Researcher: The feature that stands out on this target is a tyrosine on a helix, beside a glycine, where a small helical binder can close around it. What are we looking at?

Modeller: The target is a cytidine deaminase from Verrucomicrobiota, an enzyme of the family that converts cytidine to uridine. Everything here about structure or binding is a computer prediction; none of it has been measured in a lab, so whether any of these designs binds is unknown.

Researcher: Here are the two chains we start from.
Target sequence: MRTSSPPPPKPRKKPPPSSPTLPKTMTDPDLIQAALDARANAHAPYSKFQVGAALRTAAGAIITGANVESASYGLSCCAERVALFKAITDGHTDFTAMAIASHGGASPCGACRQLLAEQAPAATLHLIDSNQPETTTETTPQALLPNAFTGDQLPTDD
Starting binder: GYSRMNLLMFEIDDTPEFLADYGKSEDAYRYAFAMQRDLMQMIDNGYTYEEVREELDYYVEAFYQ

Backbone model:
Amino acid sequence: MRTSSPPPPKPRKKPPPSSPTLPKTMTDPDLIQAALDARANAHAPYSKFQVGAALRTAAGAIITGANVESASYGLSCCAERVALFKAITDGHTDFTAMAIASHGGASPCGACRQLLAEQAPAATLHLIDSNQPETTTETTPQALLPNAFTGDQLPTDD
Amino acid sequence: GYSRMNLLMFEIDDTPEFLADYGKSEDAYRYAFAMQRDLMQMIDNGYTYEEVREELDYYVEAFYQ
Repeated sequence: MRTSSPPPPKPRKKPPPSSPTLPKTMTDPDLIQAALDARANAHAPYSKFQVGAALRTAAGAIITGANVESASYGLSCCAERVALFKAITDGHTDFTAMAIASHGGASPCGACRQLLAEQAPAATLHLIDSNQPETTTETTPQALLPNAFTGDQLPTDD
Repeated sequence: GYSRMNLLMFEIDDTPEFLADYGKSEDAYRYAFAMQRDLMQMIDNGYTYEEVREELDYYVEAFYQ
């Protein structure tokens, strides 16, 4: 067993930018609860960090996911991606919100920010601390990944 | 395309894979995971590119100690 080095001290910079708006979607308790419930289905034997995600479609459906880790780190799949890819392959097209639940209300990784910017650009994102689920952080794909590169910026064969 | 901060976010995604694969242990996995989470939180807390870059480099150097 290896002795891990302690992480460096936490930076003492200003708090994260707060959302200036309390959104109307704060009243979507079914979506928030779905993400919290999905978190229990995570398979995270290595990090022990459980994440649940719930995606709301324009038609009103909720599609859930939870993270699944592989011993090969790069094969691990975040909860957001599981939910998003399931929804897409089930034929859903318009996503209005996603709730993401974890201890501490963690933000998506860069890859998931790109996927959300590309496939769910209009969605409101709710980051939920499972220890304090009554308090949420609201954000958007554009706030998390400003100026994301999307498919409409790819050249065409003209 | 991408700003340099966006490119740094993608590097923060990729670096944990290299560290975990090199260490091939649960401890290495957890180190890489904690590093990724901490650095993304720094970005969300408004730290500059230079501050996050320094911290990433510090985590990587400390891993190989």

Researcher: So that tyrosine is the target's Y73. What surrounds it in the starting model?

Modeller: The binder's helices 1 and 2 hold it: P16 and A20 from the first, Y29, A32 and Q36 from the second. Further along, F10 and D13 meet the target around G110, N6 and Y2 reach its tail at L145 to F149, and D44 pairs with R113. The binder's Y47 sits by K13, in the target's proline- and lysine-rich leading segment. This design is the first baseline.

Researcher: Take a mutant with G23→N on helix 1 and E51→D on helix 3. G23 has no steady target contact, and E51 only grazes the target's K13. Would this pair hurt the binder's grip?

Modeller: No, predicted binding should hold steady, and the baseline stays. N23 still touches nothing, D51 still grazes K13, and the binder's Y47 now also reaches P16. The likely reason is that aspartate keeps the negative charge near K13.

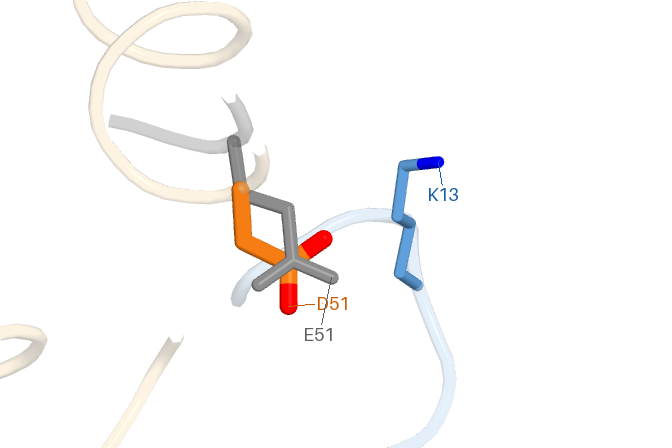
The E51→D swap near the target's K13, with the old side chain in gray, the new one in orange and the target in blue. Here and below, any dashes link polar atoms that lie close in one sampled model; the text follows the consensus of the predictions, so the two can differ.

Researcher: Next, G1→L at the start of the chain with E17→I on helix 1. G1 grazes the target's N147, while E17 lies against G74. True or false: this costs the binder some of its binding?

Modeller: False; binding is predicted to be retained, at about the baseline's level. L1 loses the slight touch on N147, I17 still rests on G74, and the binder's M9 gains R113. Contact with a glycine probably asks little of the side chain beyond bulk, so either residue can serve.

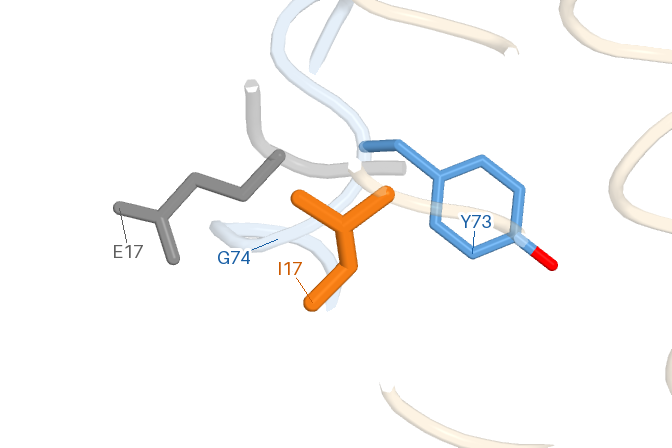
The E17→I swap beside the target's Y73 and G74.

Researcher: Now a single swap, Y58→F on helix 3. Y58 makes no steady contact with the target. Would losing its hydroxyl tighten or loosen the grip?

Modeller: Tighten it, by prediction, and plainly so. This mutant becomes the baseline, carrying F58. F58 doesn't touch the target steadily either; the new contacts are elsewhere, M9 on R113 and Y31 on P8. Any benefit is therefore indirect, and the contacts don't show how it arises.

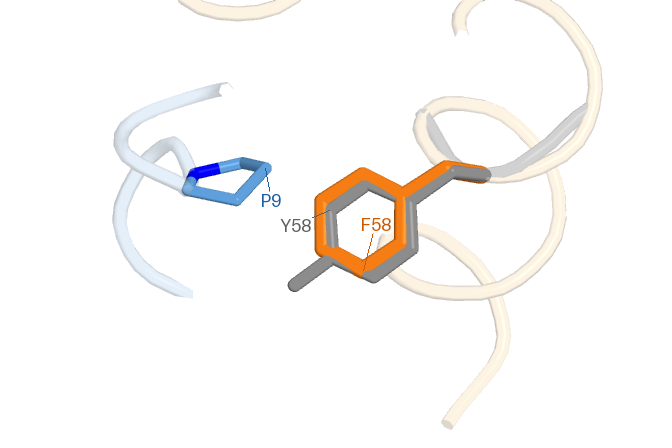
The Y58→F swap near the target's P9, with the old binder laid onto the new pose.

Researcher: On that baseline, try R30→H on helix 2 with F63→W on helix 3. R30 hydrogen-bonds to the backbone of the target's Y46, though it sits near the like-charged K48. F63 brushes S5 and P6. Could this pair boost binding?

Modeller: No, it likely reduces predicted binding, and by a large margin, so the baseline stays. H30 merely skims Y46 and S47, and W63 skims R2. N6 loses its hydrogen bond to P146's backbone and A20 leaves Y73. E17 trades its packing on G74 for a hydrogen bond to that residue's backbone, while M9 gains G110 and D13 gains C109. The lost contacts fit the drop, but the two swaps can't be separated.

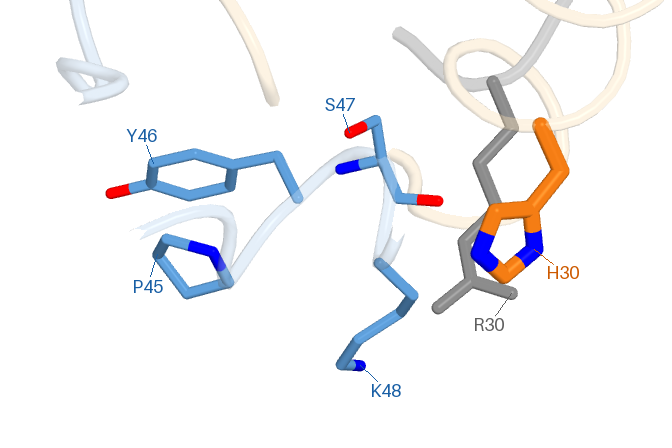
The R30→H swap near the target's P45, Y46, S47 and K48.

Researcher: What about D38→L alone, on helix 2? D38 has no steady target contact. Would it hurt the grip?

Modeller: Yes, it would weaken predicted binding greatly; the baseline is unchanged. The model no longer places this binder dependably, so there are no contacts to interpret, and the cause stays open.

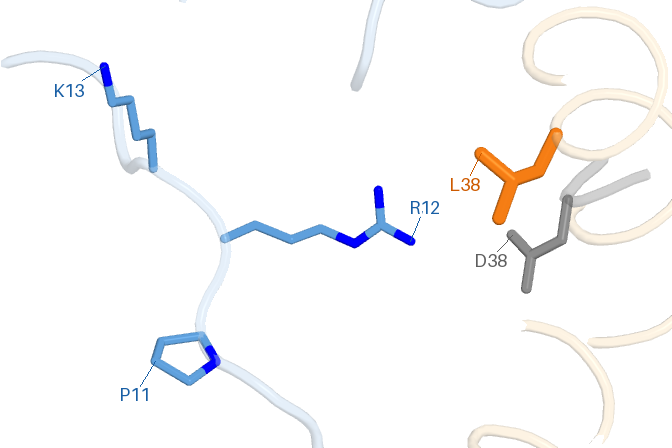
The D38→L swap near the target's P11, R12 and K13.

Researcher: Then E26→I and M40→F, both on helix 2. E26 brushes P45, Y46 and K48; M40 sits against C109 and R113. True or false: binding suffers?

Modeller: False; predicted binding stays about level, and the baseline stands. I26 now brushes only Y46. F40 keeps C109 and R113 and adds G110, plausibly because its ring offers a broad surface. Y31 gains P6, but M9 drops R113, so gains and losses may offset.

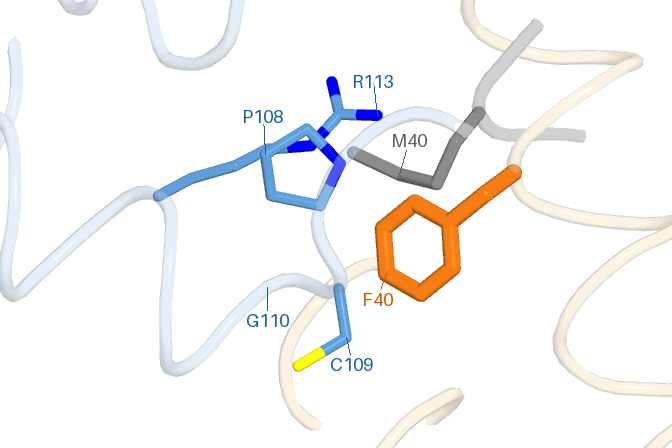
The M40→F swap among the target's P108, C109, G110 and R113.

Researcher: Next is Y47→A, in the loop before helix 3, with F58→Y, which restores the starting residue. Y47 hydrogen-bonds to K14's backbone and lies on P15 and P16; F58 has no steady contact. Tighter or looser?

Modeller: Looser, the prediction says, so the baseline holds. A47 has no steady contact, while Y58 now rests on P6. Alanine has neither the ring nor the hydroxyl to replace what Y47 did, which probably matters, though the return to Y58 may contribute.

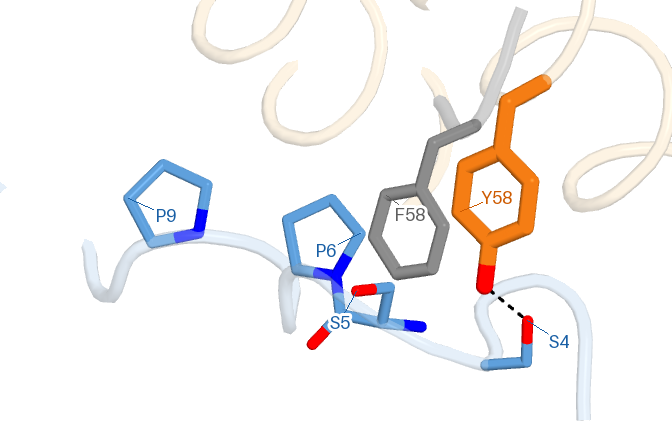
The F58→Y swap near the target's S4, S5, P6 and P9.

Researcher: Consider D27→E on helix 2 with A62→D on helix 3. D27 grazes S4 and S5, and A62 packs against P9. Could the pair boost binding?

Modeller: No, predicted binding likely stays level, and the baseline remains. Neither new residue touches the target steadily. Y31 loses P8 and Y47 loses P15, but D21 gains a hydrogen bond to Y73's backbone, which may compensate.

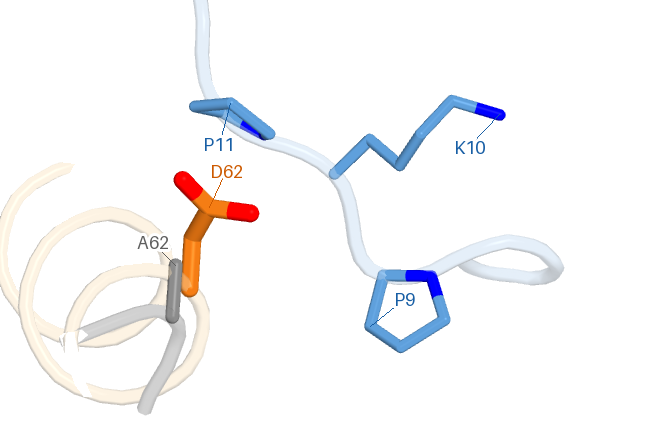
The A62→D swap near the target's P9, K10 and P11.

Researcher: Now N6→S on helix 1 with Y31→I on helix 2. N6 packs on L145 and hydrogen-bonds to P146's backbone; Y31 lies on P8 and P9. Does this mutant hurt the grip?

Modeller: Yes, the predicted loss is large, and the baseline is kept. The binder has no trustworthy placement here, so new contacts can't be read. Serine is shorter than asparagine and isoleucine lacks tyrosine's ring, so both sites may suffer; which matters more is unresolved.

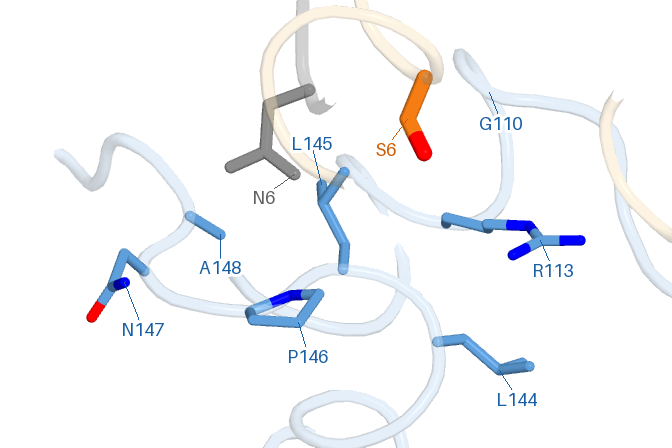
The N6→S swap, laid onto the earlier design's pose, near the target's G110, R113, L144, L145, P146, N147 and A148.

Researcher: What of A32→K on helix 2 and E55→P on helix 3? A32 sits on Y73 and its backbone hydrogen-bonds to that residue; E55 packs on P11. True or false: this costs binding?

Modeller: True, binding is predicted to fall sharply, so the baseline stays. Again the pose can't be relied on. Lysine is long and charged where a small residue met Y73, and proline tends to disrupt a helix. Either could be responsible.

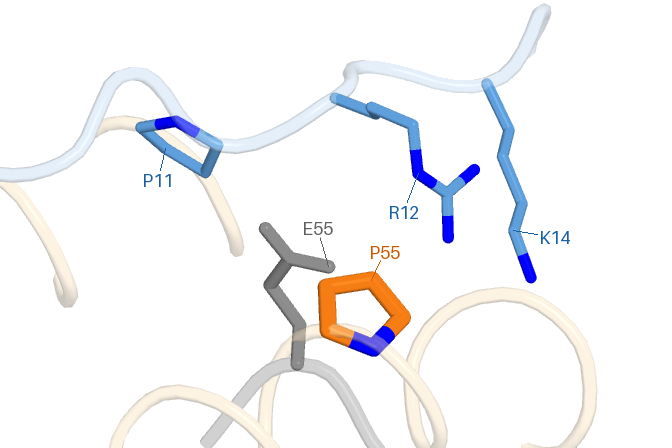
The E55→P swap, laid onto the earlier design's pose, near the target's P11, R12 and K14.

Researcher: Next, D13→T on helix 1 and Q36→M on helix 2. D13 hydrogen-bonds to the backbone of G110 and A111 and packs on G110; Q36 hydrogen-bonds to Y73. Tighten or loosen?

Modeller: Loosen, with a large predicted drop; the baseline is untouched. T13 keeps the backbone hydrogen bonds and rests on C109 and A111. M36 turns to C109 and can't replace the hydrogen bond to Y73, having no suitable polar group. That loss is a likely factor, alongside M9 leaving R113 and Y31 leaving P8, even though E26 gains a salt bridge with K48.

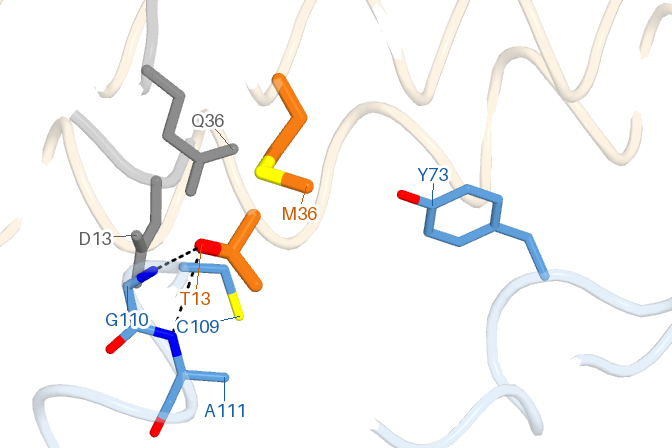
The D13→T and Q36→M swaps near the target's Y73, C109, G110 and A111.

Researcher: Try F10→S on helix 1 with A32→V on helix 2. F10 packs on G110 and Q114; A32 has the Y73 contacts we just discussed. Could this boost binding?

Modeller: No, it likely reduces predicted binding, and the baseline stays. S10 has no steady contact, being too small to fill phenylalanine's place. V32 still packs on Y73 but its backbone hydrogen bond is gone. M9 and Y31 also lose R113 and P8, while E26 pairs with K48. The emptied spot at F10 is a plausible cause, not an isolated one.

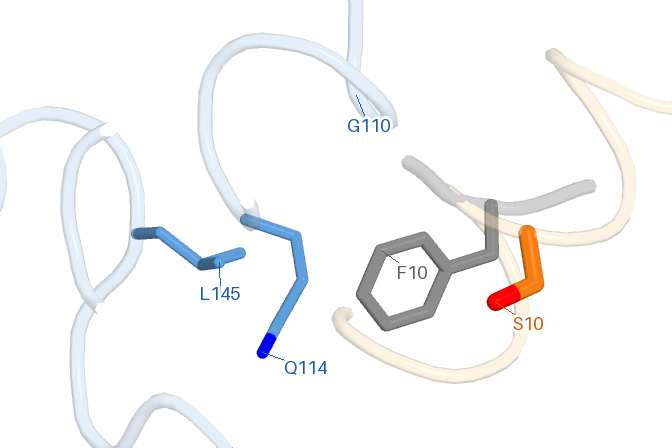
The F10→S swap near the target's G110, Q114 and L145.

Researcher: Now E17→Q on helix 1 with F63→W on helix 3. E17 rests on G74, and F63 brushes S5 and P6. Would the grip suffer?

Modeller: Yes, predicted binding weakens greatly, and the baseline holds. Q17 gains hydrogen bonds to the backbone of Y73 and G74, and W63 brushes the same residues as before. Yet N6 loses its hydrogen bond at P146 and A20 loses Y73. The local contacts don't explain so large a drop. F63→W also featured in the poor R30→H mutant, which casts suspicion on it without proving anything.

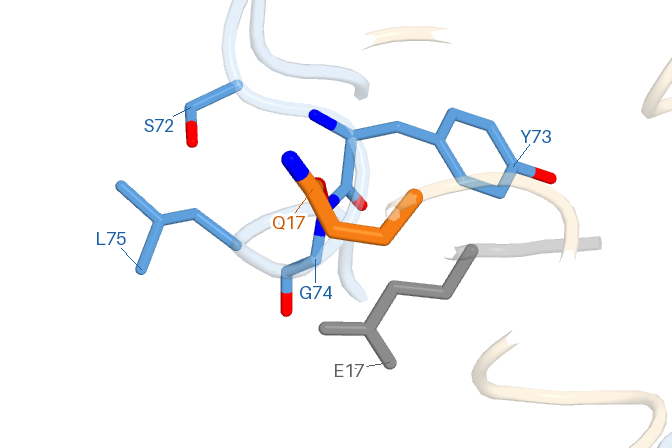
The E17→Q swap near the target's S72, Y73, G74 and L75.

Researcher: Q36→R by itself, then. Q36 hydrogen-bonds to Y73. True or false: binding is lost?

Modeller: True, the model predicts weaker binding, so the baseline stays. R36 moves onto C109 and gives up the Y73 hydrogen bond, and R37 comes away from F49. Arginine's greater length and charge probably suit this spot less well than glutamine.

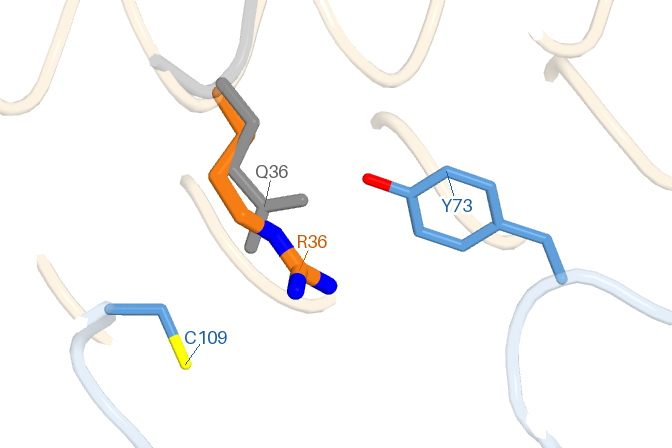
The Q36→R swap near the target's Y73 and C109.

Researcher: What about R37→E on helix 2 with F58→L on helix 3? R37 packs on F49, and F58 has no steady contact. Tighter or looser?

Modeller: Looser, by prediction; the baseline is kept. E37 only brushes A106, L58 brushes R12, and Y47 loses P15. Glutamate is shorter than arginine and may not reach F49, but L58 could share the blame.

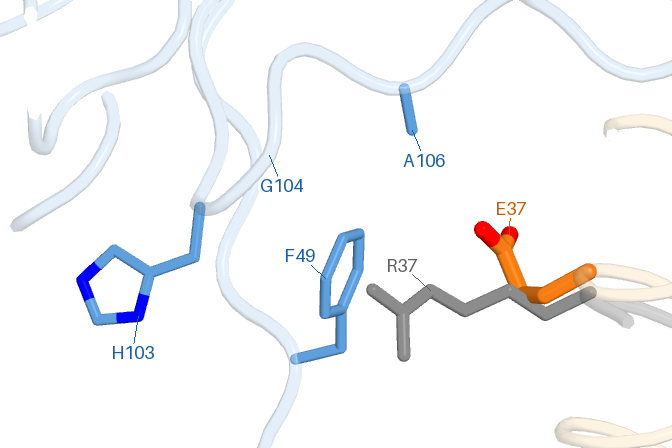
The R37→E swap near the target's F49, H103, G104 and A106.

Researcher: A20→L alone, on helix 1, where A20 packs on Y73. Could more bulk boost binding?

Modeller: No, it likely reduces predicted binding, and the baseline stands. L20 still meets Y73, and F33 joins it there, but A32 loses Y73 and E17 loses G74. Y47 also hydrogen-bonds to K13's backbone. The larger side chain probably crowds its neighbours around the tyrosine.

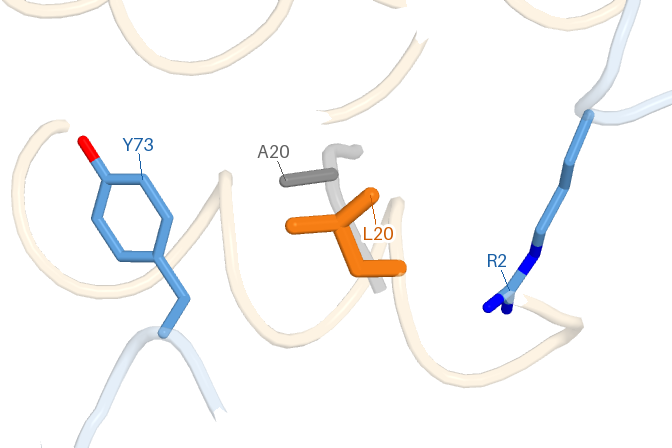
The A20→L swap near the target's R2 and Y73.

Researcher: Now P16→A on helix 1, with M40→F on helix 2 again. P16 packs on Y73; M40 rests on C109 and R113. Would this mutant hurt the grip?

Modeller: No, it would improve it, according to the prediction. It becomes the baseline, carrying A16 and F40 alongside F58. A16 still packs on Y73, and F40 covers C109, G110 and R113. D21 hydrogen-bonds to Y73's backbone, Y29 reaches S47, and Y31 shifts from P8 to P6. M40→F was level beside E26→I, so A16 may matter, but the pair's gain can't be divided.

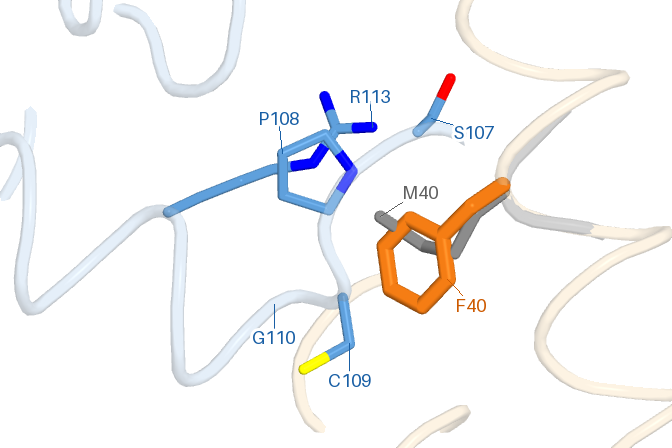
The M40→F swap among the target's S107, P108, C109, G110 and R113.

Researcher: From there, F40→Y and N45→W, both on helix 2. F40 has the contacts you just gave, and N45 packs on P15. True or false: this costs binding?

Modeller: True, predicted binding is lower, so the baseline remains. Y40 keeps its contacts and adds a hydrogen bond to G110's backbone; W45 spreads over P11, P15 and P16. E26 pairs with K48, and Y47 and the backbone of G46 pick up P11 and K13. However, F10 leaves L145 and D13 no longer packs on G110. Tryptophan's bulk may shift the binder, but the swaps weren't separated.

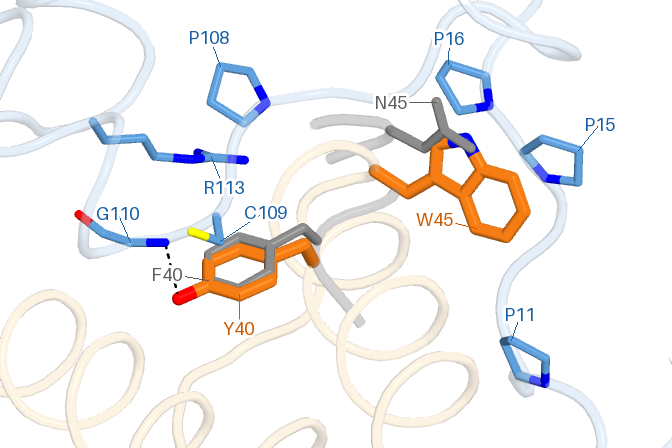
The F40→Y and N45→W swaps near the target's P11, P15, P16, P108, C109, G110 and R113.

Researcher: And D38→L again, now with F58→Y? Neither original residue has a steady target contact. Tighten or loosen?

Modeller: Neither, likely; predicted binding is about level, and the baseline stays. L38 lies on P9, K10 and P11, and Y58 on R12. E55 pairs with K13 and Y59 hydrogen-bonds to K10's backbone, but E51 loses its salt bridge with K13 and Q36 no longer packs on Y73. New contacts with the leading segment may simply offset those losses.

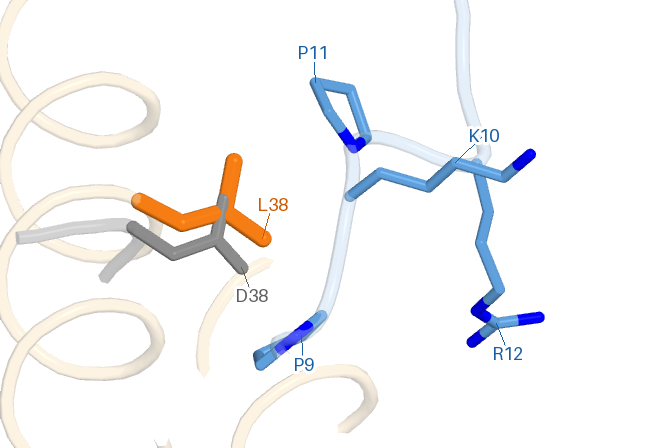
The D38→L swap near the target's P9, K10, P11 and R12.

Researcher: Which design comes out on top?

Modeller: The baseline with P16→A, M40→F and Y58→F, predicted to bind far better than the starting design.
Best design: GYSRMNLLMFEIDDTAEFLADYGKSEDAYRYAFAMQRDLFQMIDNGYTYEEVREELDFYVEAFYQ

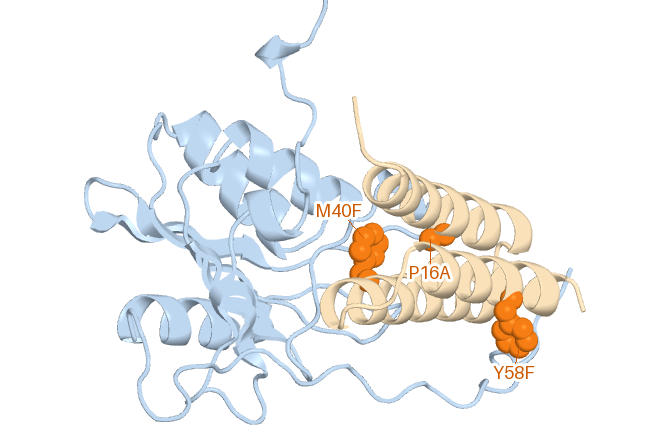
The whole complex, with the target in pale blue, the binder in pale orange and the side chains that differ from the start as orange spheres.

Researcher: What does this target want from a binder?

Modeller: The predictions favor enclosing Y73 with small residues at 16, 20 and 32, and with glutamine at 36. Leucine at 20 and arginine at 36 each lower predicted binding alone; lysine or valine at 32 appears only in weaker pairs. Near G110, they favor an aromatic at 10 and an acid at 13, and phenylalanine at 40 looks suitable beside C109 and R113, all with the doubt that paired swaps leave. D44, never varied, pairs with R113.

At the target's tail, asparagine at 6 is worth keeping, and so is tyrosine at 47 against the leading segment, though each was tested only in a pair. At 58, phenylalanine beats tyrosine in the one clean comparison, without touching the target. Positions 17 and 26 tolerate isoleucine in the pairs tried. It seems wise to avoid bulk or added charge around Y73, and to be wary of tryptophan at 63. Leucine at 38 remains unsettled: very poor alone, level in a pair.